Fitting a nanobody to a PBP domain protein from Emiliania huxleyi

How do you grip a surface made mostly of loops? This site on an Emiliania huxleyi PBP domain-containing protein mixes nonpolar proline rings with polar backbone and a few charged side chains. A binder has to fit that uneven surface while compensating any polar group it takes away from water.

Target sequence: LKLRAGGASFPAAMYRDITFAYSFLHPTTGGVDISYHSVGSSAGKRWIVDGSRRCDGARPCVTLDWAASDSLLTESDYAAYPDLRMFPTMAGAVVPIFNLPGFREGEDLLLTPALVSKVFRGAVTHWDDPEIVSINPHLALPSARIVLCVRADGSGTTEIFKKALSAFEPEFAERVGASSNAKWGPTNVTRRRLNSGVASFVAHTPFALGYSVLAEARNAGLPFATL

Starting nanobody: EVQLVESGGGLVQAGGSLRLFCAASGFTIGNYWIAWLRQAPGKRREWVALILTDGDTYYADSVKDRFTISRDNAKNTVSLQMNSLKPEDTAIYFCARIRLGIADLWGQGTQVTVSS

Computed backbone of the complex, before any changes:
Amino acid sequence: LKLRAGGASFPAAMYRDITFAYSFLHPTTGGVDISYHSVGSSAGKRWIVDGSRRCDGARPCVTLDWAASDSLLTESDYAAYPDLRMFPTMAGAVVPIFNLPGFREGEDLLLTPALVSKVFRGAVTHWDDPEIVSINPHLALPSARIVLCVRADGSGTTEIFKKALSAFEPEFAERVGASSNAKWGPTNVTRRRLNSGVASFVAHTPFALGYSVLAEARNAGLPFATL
Amino acid sequence: EVQLVESGGGLVQAGGSLRLFCAASGFTIGNYWIAWLRQAPGKRREWVALILTDGDTYYADSVKDRFTISRDNAKNTVSLQMNSLKPEDTAIYFCARIRLGIADLWGQGTQVTVSS
């Protein structure tokens, strides 16, 4: 029996470990083979409900038995597909991740949610901006432009991040809003797919700032800001 | 044993030039990002220049067009050519090995003093 799953990248490593351990522990039952495809929350939500769609030319093209999402189904989703159920499986934080060359191990970068909002909407553009420096008086912040990286794909991680920023800064709520989409207003941003794609970009780009889930930041060995 | 050692510091008049060297032992310098930082008396340490493994370079605005970072893989060194020196460039200069934005190895530093 094969079960196919897909969705958010946040839980992907844990789900792969759990499904591997399950198959190892039950070798004599004829085995249940469970695969999880990290395709993003929006794709996971769409694919769990579209079981009748033909898989012509699309990648990935799968009918899912279960999906994972960082964000909830809407009331209209439940109205259209009344047999769907969501269960919480794990929790984590969405954190700003960065690459500031010369940052010492043990140093902390403090970014308030309001300040993060200003950065992601383009109001604060440099690492040595007075607002950043004033709350980090002990750090040697570079005179360099912040290289922003956001998700390219529809993402529950993005929705969580935007909701938090909108809650702490009204202008962010007005200009950008709270959604899973990749729209960030007029801010010049680099886009990467999945939490791992954002983490990889930040790891290889000096002066970069992105966001991801805490588990991904720890797995990648990246520093993340304290809010 | 893994270490970085800076050299080439000294006293120079404003408008002059110096070349600093950062020598690596116990590892291949070209496999890492290498940064130059500096710290003046009573000031915070500040980033000056960076060279990536692919050879791309970055500079602080205060030194752009005056300083040049380069790598010599055969000698296992990174150097900082400092031209048109100003009194405000007076500092202890450090090189650092950078991994994922974090300096995990530092040199002892070399003093650069620019007199007016």

All structures and binding outcomes here are computed, with nothing measured at the bench. Residues are numbered sequentially along each chain, without an antibody numbering scheme. Each mutant is made from the current lead, the best design so far, and compared with it.

Mutant 1. Q: In the binder's CDR3 loop, Ile98 rests on target Pro101, and Leu100 on target Ala203, Gly221 and Leu222. How do threonine in place of Ile98 and lysine in place of Leu100 alter the interaction? A: It is predicted to be enhanced, and both mutations carry forward. Thr98 keeps the proline contact and Lys100 hydrogen-bonds to the backbone of target Ala220, although binder Gly101 loses its backbone bond to target Phe103. The new bond may drive the gain, but the two mutations cannot be separated.

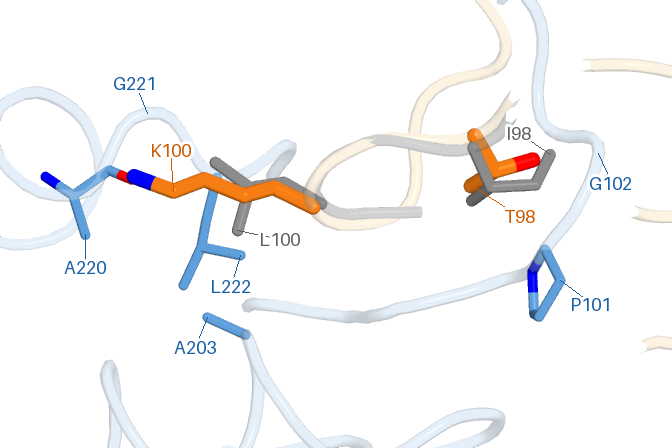
Lysine in place of Leu100 and threonine in place of Ile98 near target Pro101 and Ala220, with old side chains gray, new ones orange and target residues blue. Each close-up shows one of several predicted models, with close polar atoms joined by dashes; a bond that most other predictions lack is treated as absent in the text.

Mutant 2. Q: In CDR2, Leu50 touches target Pro101 and Pro206, while Asp56 has no steady partner; in CDR3, Ile102 touches target Glu105 and Pro223. With tryptophan in place of Leu50, threonine in place of Asp56 and tyrosine in place of Ile102, which binds more strongly, mutant or current lead? A: The mutant appears stronger in the model and becomes the current lead. Trp50 keeps both prolines and adds target Asn99, Leu100 and Phe207. Tyr102 keeps isoleucine's partners, and Thr56 finds none. The broad tryptophan ring plausibly helps, though its share is not isolated.

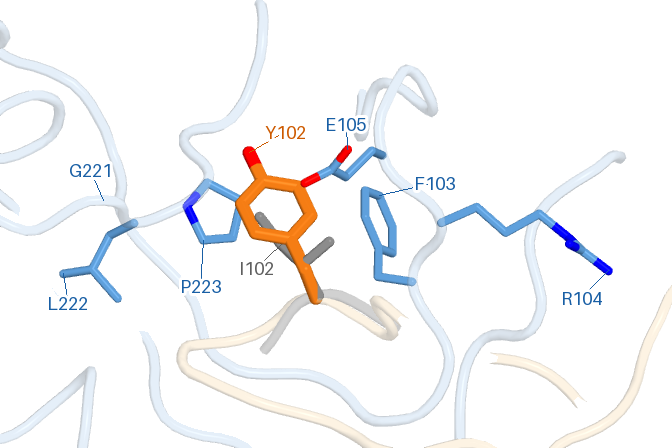
Tyrosine in place of Ile102, near target Glu105 and Pro223.

Mutant 3. Q: Binder Lys100 hydrogen-bonds to the backbone of target Ala220. Should I worry about arginine in its place? A: No, binding is predicted to improve, making this the current lead. Arg100 keeps the bond, and binder Tyr102 now also lies against target Phe103, Arg104 and Leu222. Arginine's longer reach may let the loop settle more snugly.

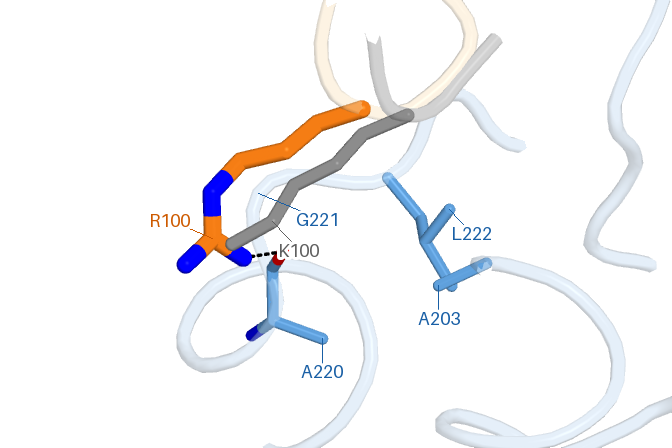
Arginine in place of Lys100, near target Ala220 and Gly221.

Mutant 4. Q: Binder Arg100 now supplies that bond to target Ala220. Does tryptophan in place of Arg100 improve binding? A: No, predicted binding declines sharply, so arginine stays. Trp100 only grazes target residues Ala220 through Pro223, and the hydrogen bond is gone. The rigid ring probably cannot position a donor as arginine does.

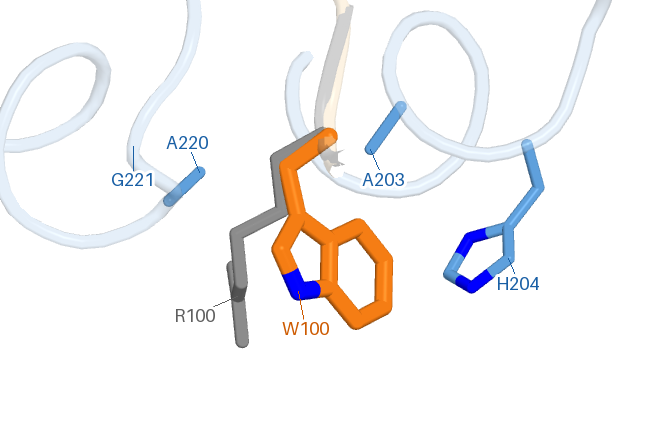
Tryptophan in place of Arg100, near target Ala203 and Ala220.

Mutant 5. Q: Ala103 in CDR3 sits against target Gly102 and shares a backbone hydrogen bond with target Phe103. What is the likely effect of valine in place of Ala103? A: A loss in predicted binding, so alanine stays. Val103 keeps both interactions and adds packing against target Phe103, but binder Trp106 loses contact with target Gly102. The branched side chain may crowd a close fit.

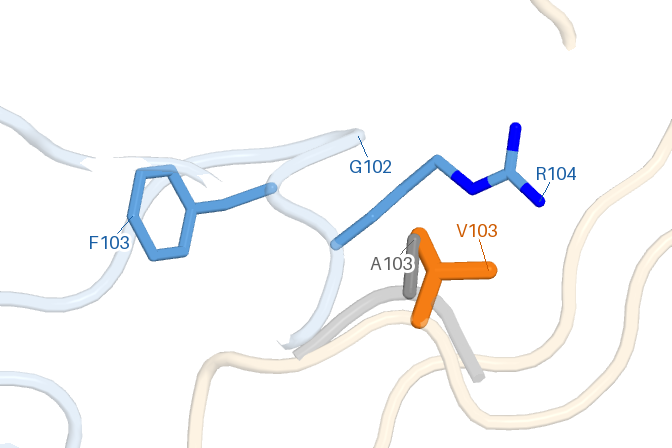
Valine in place of Ala103, near target Gly102 and Phe103.

Mutant 6. Q: In CDR2, Leu52 touches target Pro206, and Tyr58 touches target Pro206 and Phe207. Binder Tyr102 covers target Phe103, Arg104, Glu105, Leu222 and Pro223. How do glycine in place of Leu52 and phenylalanine in place of both tyrosines alter the interaction? A: It is predicted to be greatly diminished, and the current lead stands. No reliable bound arrangement emerges, so contacts cannot tell us whether the missing leucine side chain or either hydroxyl matters.

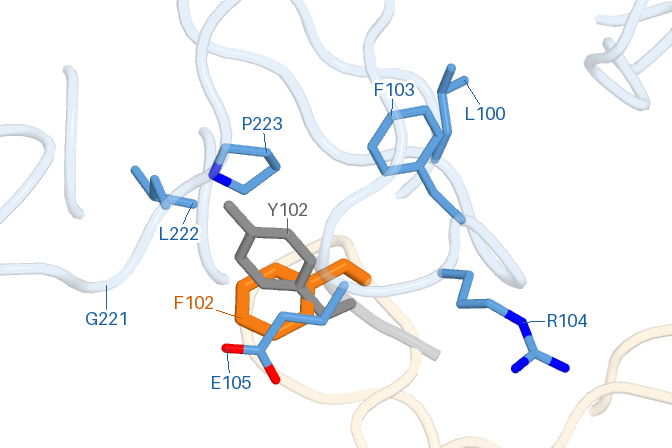
Phenylalanine in place of Tyr102, near target Phe103 and Pro223.

Mutant 7. Q: Ala35 in CDR1 brushes target Pro101, binder Arg100 bonds to target Ala220, and binder Tyr102 spans the target loops around Phe103 and Pro223. With phenylalanine in place of Ala35, threonine in place of Arg100 and arginine in place of Tyr102, which design binds more strongly? A: The current lead, by a wide predicted margin, so it stays. The mutant cannot be placed on the target with confidence, leaving the cause unresolved.

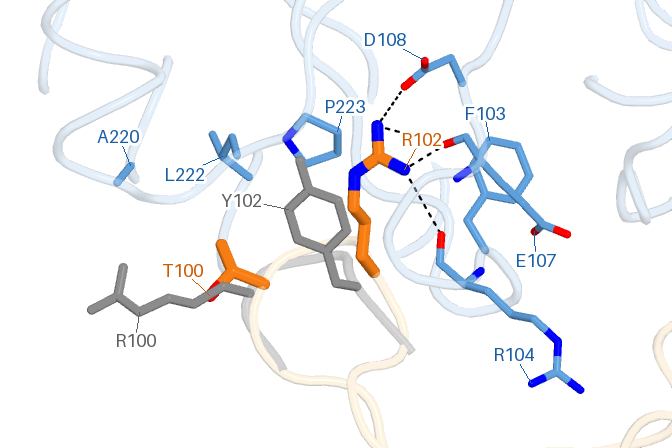
Arginine in place of Tyr102 and threonine in place of Arg100, near target Glu107 and Ala220.

Mutant 8. Q: Between the hydrogen-bonding Arg100 and the loop-spanning Tyr102, binder Gly101 skims target Asn99, Leu100, Phe103 and Pro223. Should I worry about lysine in place of Arg100, isoleucine in place of Gly101 and arginine in place of Tyr102? A: Yes, binding is predicted to worsen greatly, and none is kept. Ile101 packs against target Asn99, Ala203, Leu222 and Pro223. Arg102 bonds to the backbone of target Arg104 and Glu107 and forms a salt bridge with target Asp108. Yet Lys100 misses target Ala220, suggesting that the new contacts come at the cost of the loop's fit.

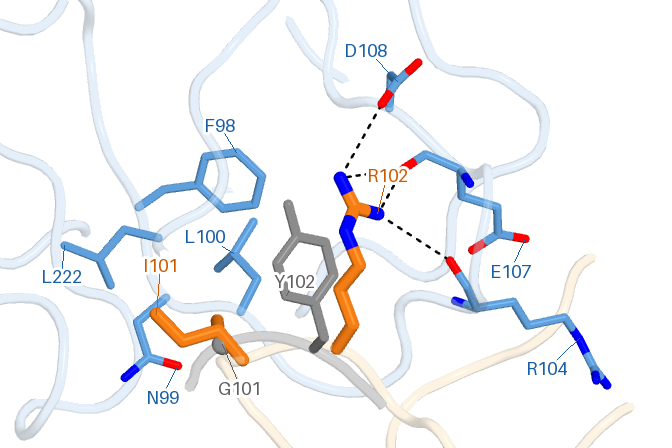
Arginine in place of Tyr102 and isoleucine in place of Gly101, near target Asn99, Glu107 and Asp108.

Mutant 9. Q: Binder Trp50 covers the patch around target Pro101 and Pro206, while binder Arg100 holds target Ala220 and Tyr102 bridges its two target loops. Do leucine in place of Trp50, isoleucine in place of Arg100 and arginine in place of Tyr102 improve binding? A: No, modelled binding falls steeply, and the current lead stands. Leu50 no longer reaches target Asn99 or Leu100, Ile100 trades the hydrogen bond for contact with target Leu222, and Arg102 loses target Arg104 and Leu222. These losses apparently outweigh a new backbone bond between binder Ala103 and target Glu105.

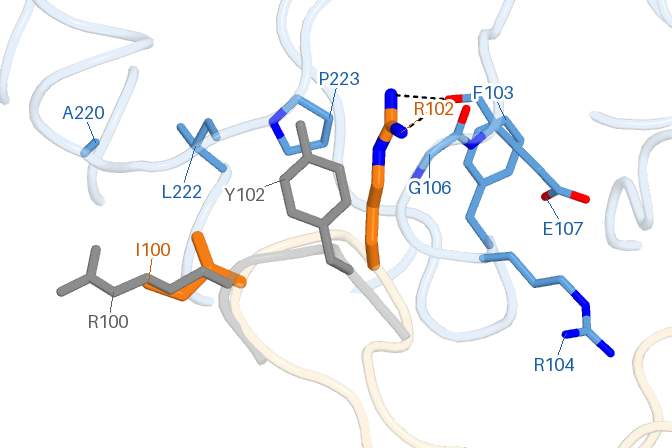
Arginine in place of Tyr102 and isoleucine in place of Arg100, near target Phe103, Ala220 and Leu222.

Mutant 10. Q: Binder Arg100 bonds to target Ala220, and binder Ala103 meets target Gly102 and Phe103. What is the likely effect of methionine in place of Arg100 with valine in place of Ala103? A: A large predicted loss, so neither carries forward. Met100 makes only glancing contacts, and binder Trp106 again loses target Gly102. Valine alone costs less, so methionine probably adds to the damage: it is long but has no side-chain hydrogen-bond donor.

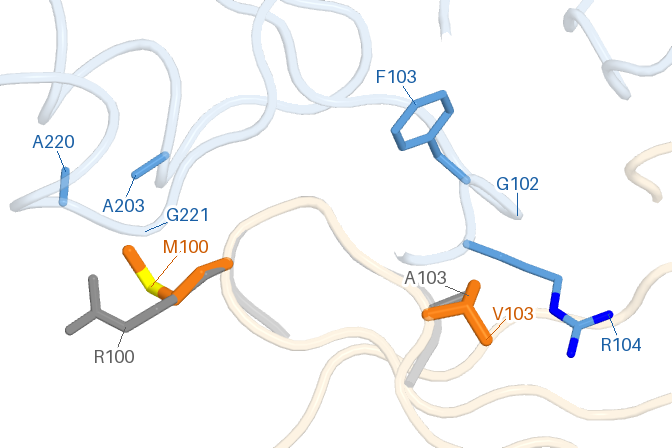
Valine in place of Ala103 and methionine in place of Arg100, near target Gly102 and Ala220.

Mutant 11. Q: Trp33 in CDR1 lies across target His204, Thr205 and Pro206. Binder Leu52 shares that proline, and binder Ala103 meets target Gly102 and Phe103. How do aspartate in place of Trp33, valine in place of Leu52 and serine in place of Ala103 alter the interaction? A: The computed interaction is much weaker, and all three are dropped. Val52 keeps its contact and Ser103 adds a hydrogen bond to the backbone of target Gly102, but Asp33 has no lasting partner. Losing the tryptophan is the likeliest cause, though it is not tested alone.

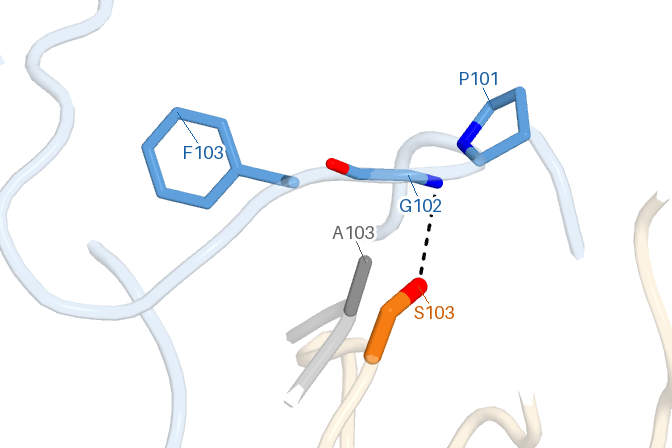
Serine in place of Ala103, near target Gly102 and Phe103.

Mutant 12. Q: Binder Ala35 just reaches target Pro101, and binder Tyr58 leans on target Pro206 and Phe207. How does a mutant with phenylalanine in place of Ala35 and asparagine in place of Tyr58 rank? A: The current lead is predicted to bind far more strongly and is retained. The mutant's modelled complex is too uncertain to explain why. Crowding at position 35 and lost aromatic packing at 58 are both possibilities.

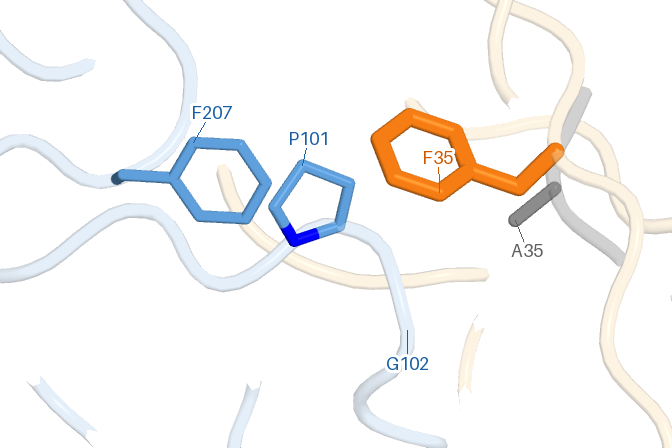
Phenylalanine in place of Ala35, near target Pro101 and Phe207.

Mutant 13. Q: Binder Arg100 donates a hydrogen bond to target Ala220. Should I worry about glutamine in its place? A: Yes, binding is predicted to worsen, so arginine remains. Gln100 brushes the site without making the bond, and binder Tyr102 loses contact with target Arg104. Glutamine can donate hydrogen bonds, but may lack the reach or positive charge that suits this spot.

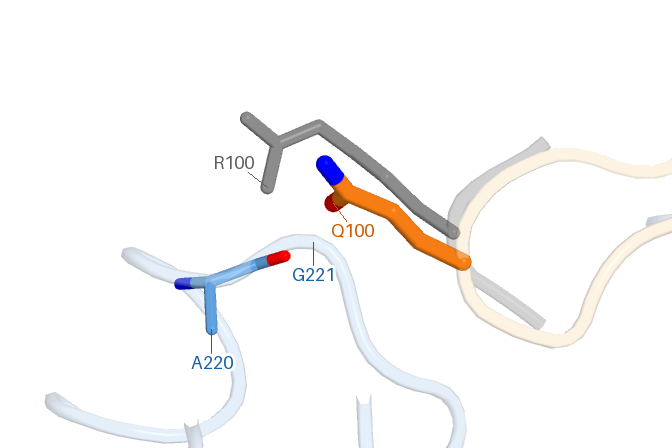
Glutamine in place of Arg100, near target Ala220 and Gly221.

Mutant 14. Q: Binder Gly101 skims the surface around target Asn99, Tyr102 bridges two target loops, and Ala103 pairs with the backbone of target Phe103. Do asparagine in place of Gly101, threonine in place of Tyr102 and leucine in place of Ala103 improve binding? A: No, expected binding declines sharply, and the current lead stands. There is no trustworthy bound structure to interpret. Enlarging two small residues while removing the ring between them may spoil the loop's shape.

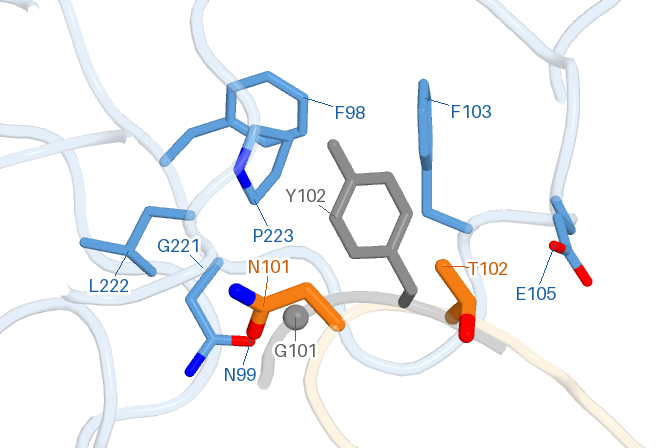
Threonine in place of Tyr102 and asparagine in place of Gly101, near target Asn99, Phe103 and Pro223.

The best design overall is mutant 3, with a confidently modelled interface and far better predicted binding than the start. It carries tryptophan in place of Leu50, threonine in place of Asp56 and Ile98, arginine in place of Leu100 and tyrosine in place of Ile102.

Final sequence: EVQLVESGGGLVQAGGSLRLFCAASGFTIGNYWIAWLRQAPGKRREWVAWILTDGTTYYADSVKDRFTISRDNAKNTVSLQMNSLKPEDTAIYFCARTRRGYADLWGQGTQVTVSS

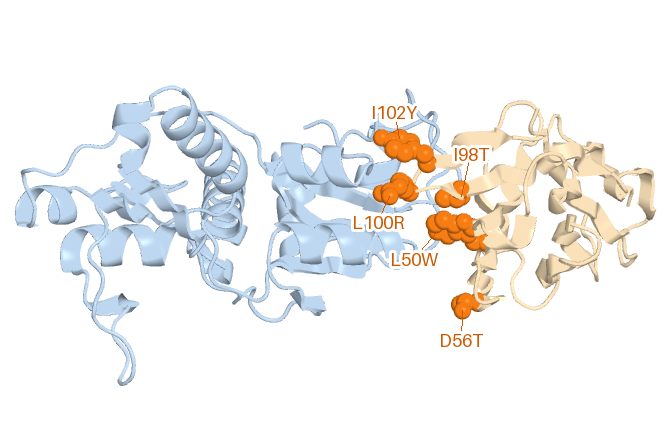
The final complex, with the target pale blue, the binder pale orange and side chains that differ from the start as orange spheres.

So what does this target want? The predictions most clearly favor a long, positively charged donor at binder position 100, where it can reach the backbone of target Ala220 at the end of a helix. Single mutations rank arginine above lysine and glutamine, and far above tryptophan.

The favored design also surrounds target Pro101, Pro206 and Phe207 with broad aromatic or nonpolar side chains: binder Trp33, Trp47, Trp50, Leu52 and Tyr58. In CDR3, Tyr102 bridges two target loops, flanked by small residues, with Ala103 pairing backbone to backbone. Framework Arg45 adds a salt bridge to target Glu107. Of these binder positions, only 103 is tested alone, and 45 and 47 are never varied.

The predictions argue against valine at binder position 103 and, less directly, against combinations that strip away the aromatic rings or add bulk at 35 or 101. Extra contacts, even a salt bridge, need not improve predicted binding when the existing fit is disturbed.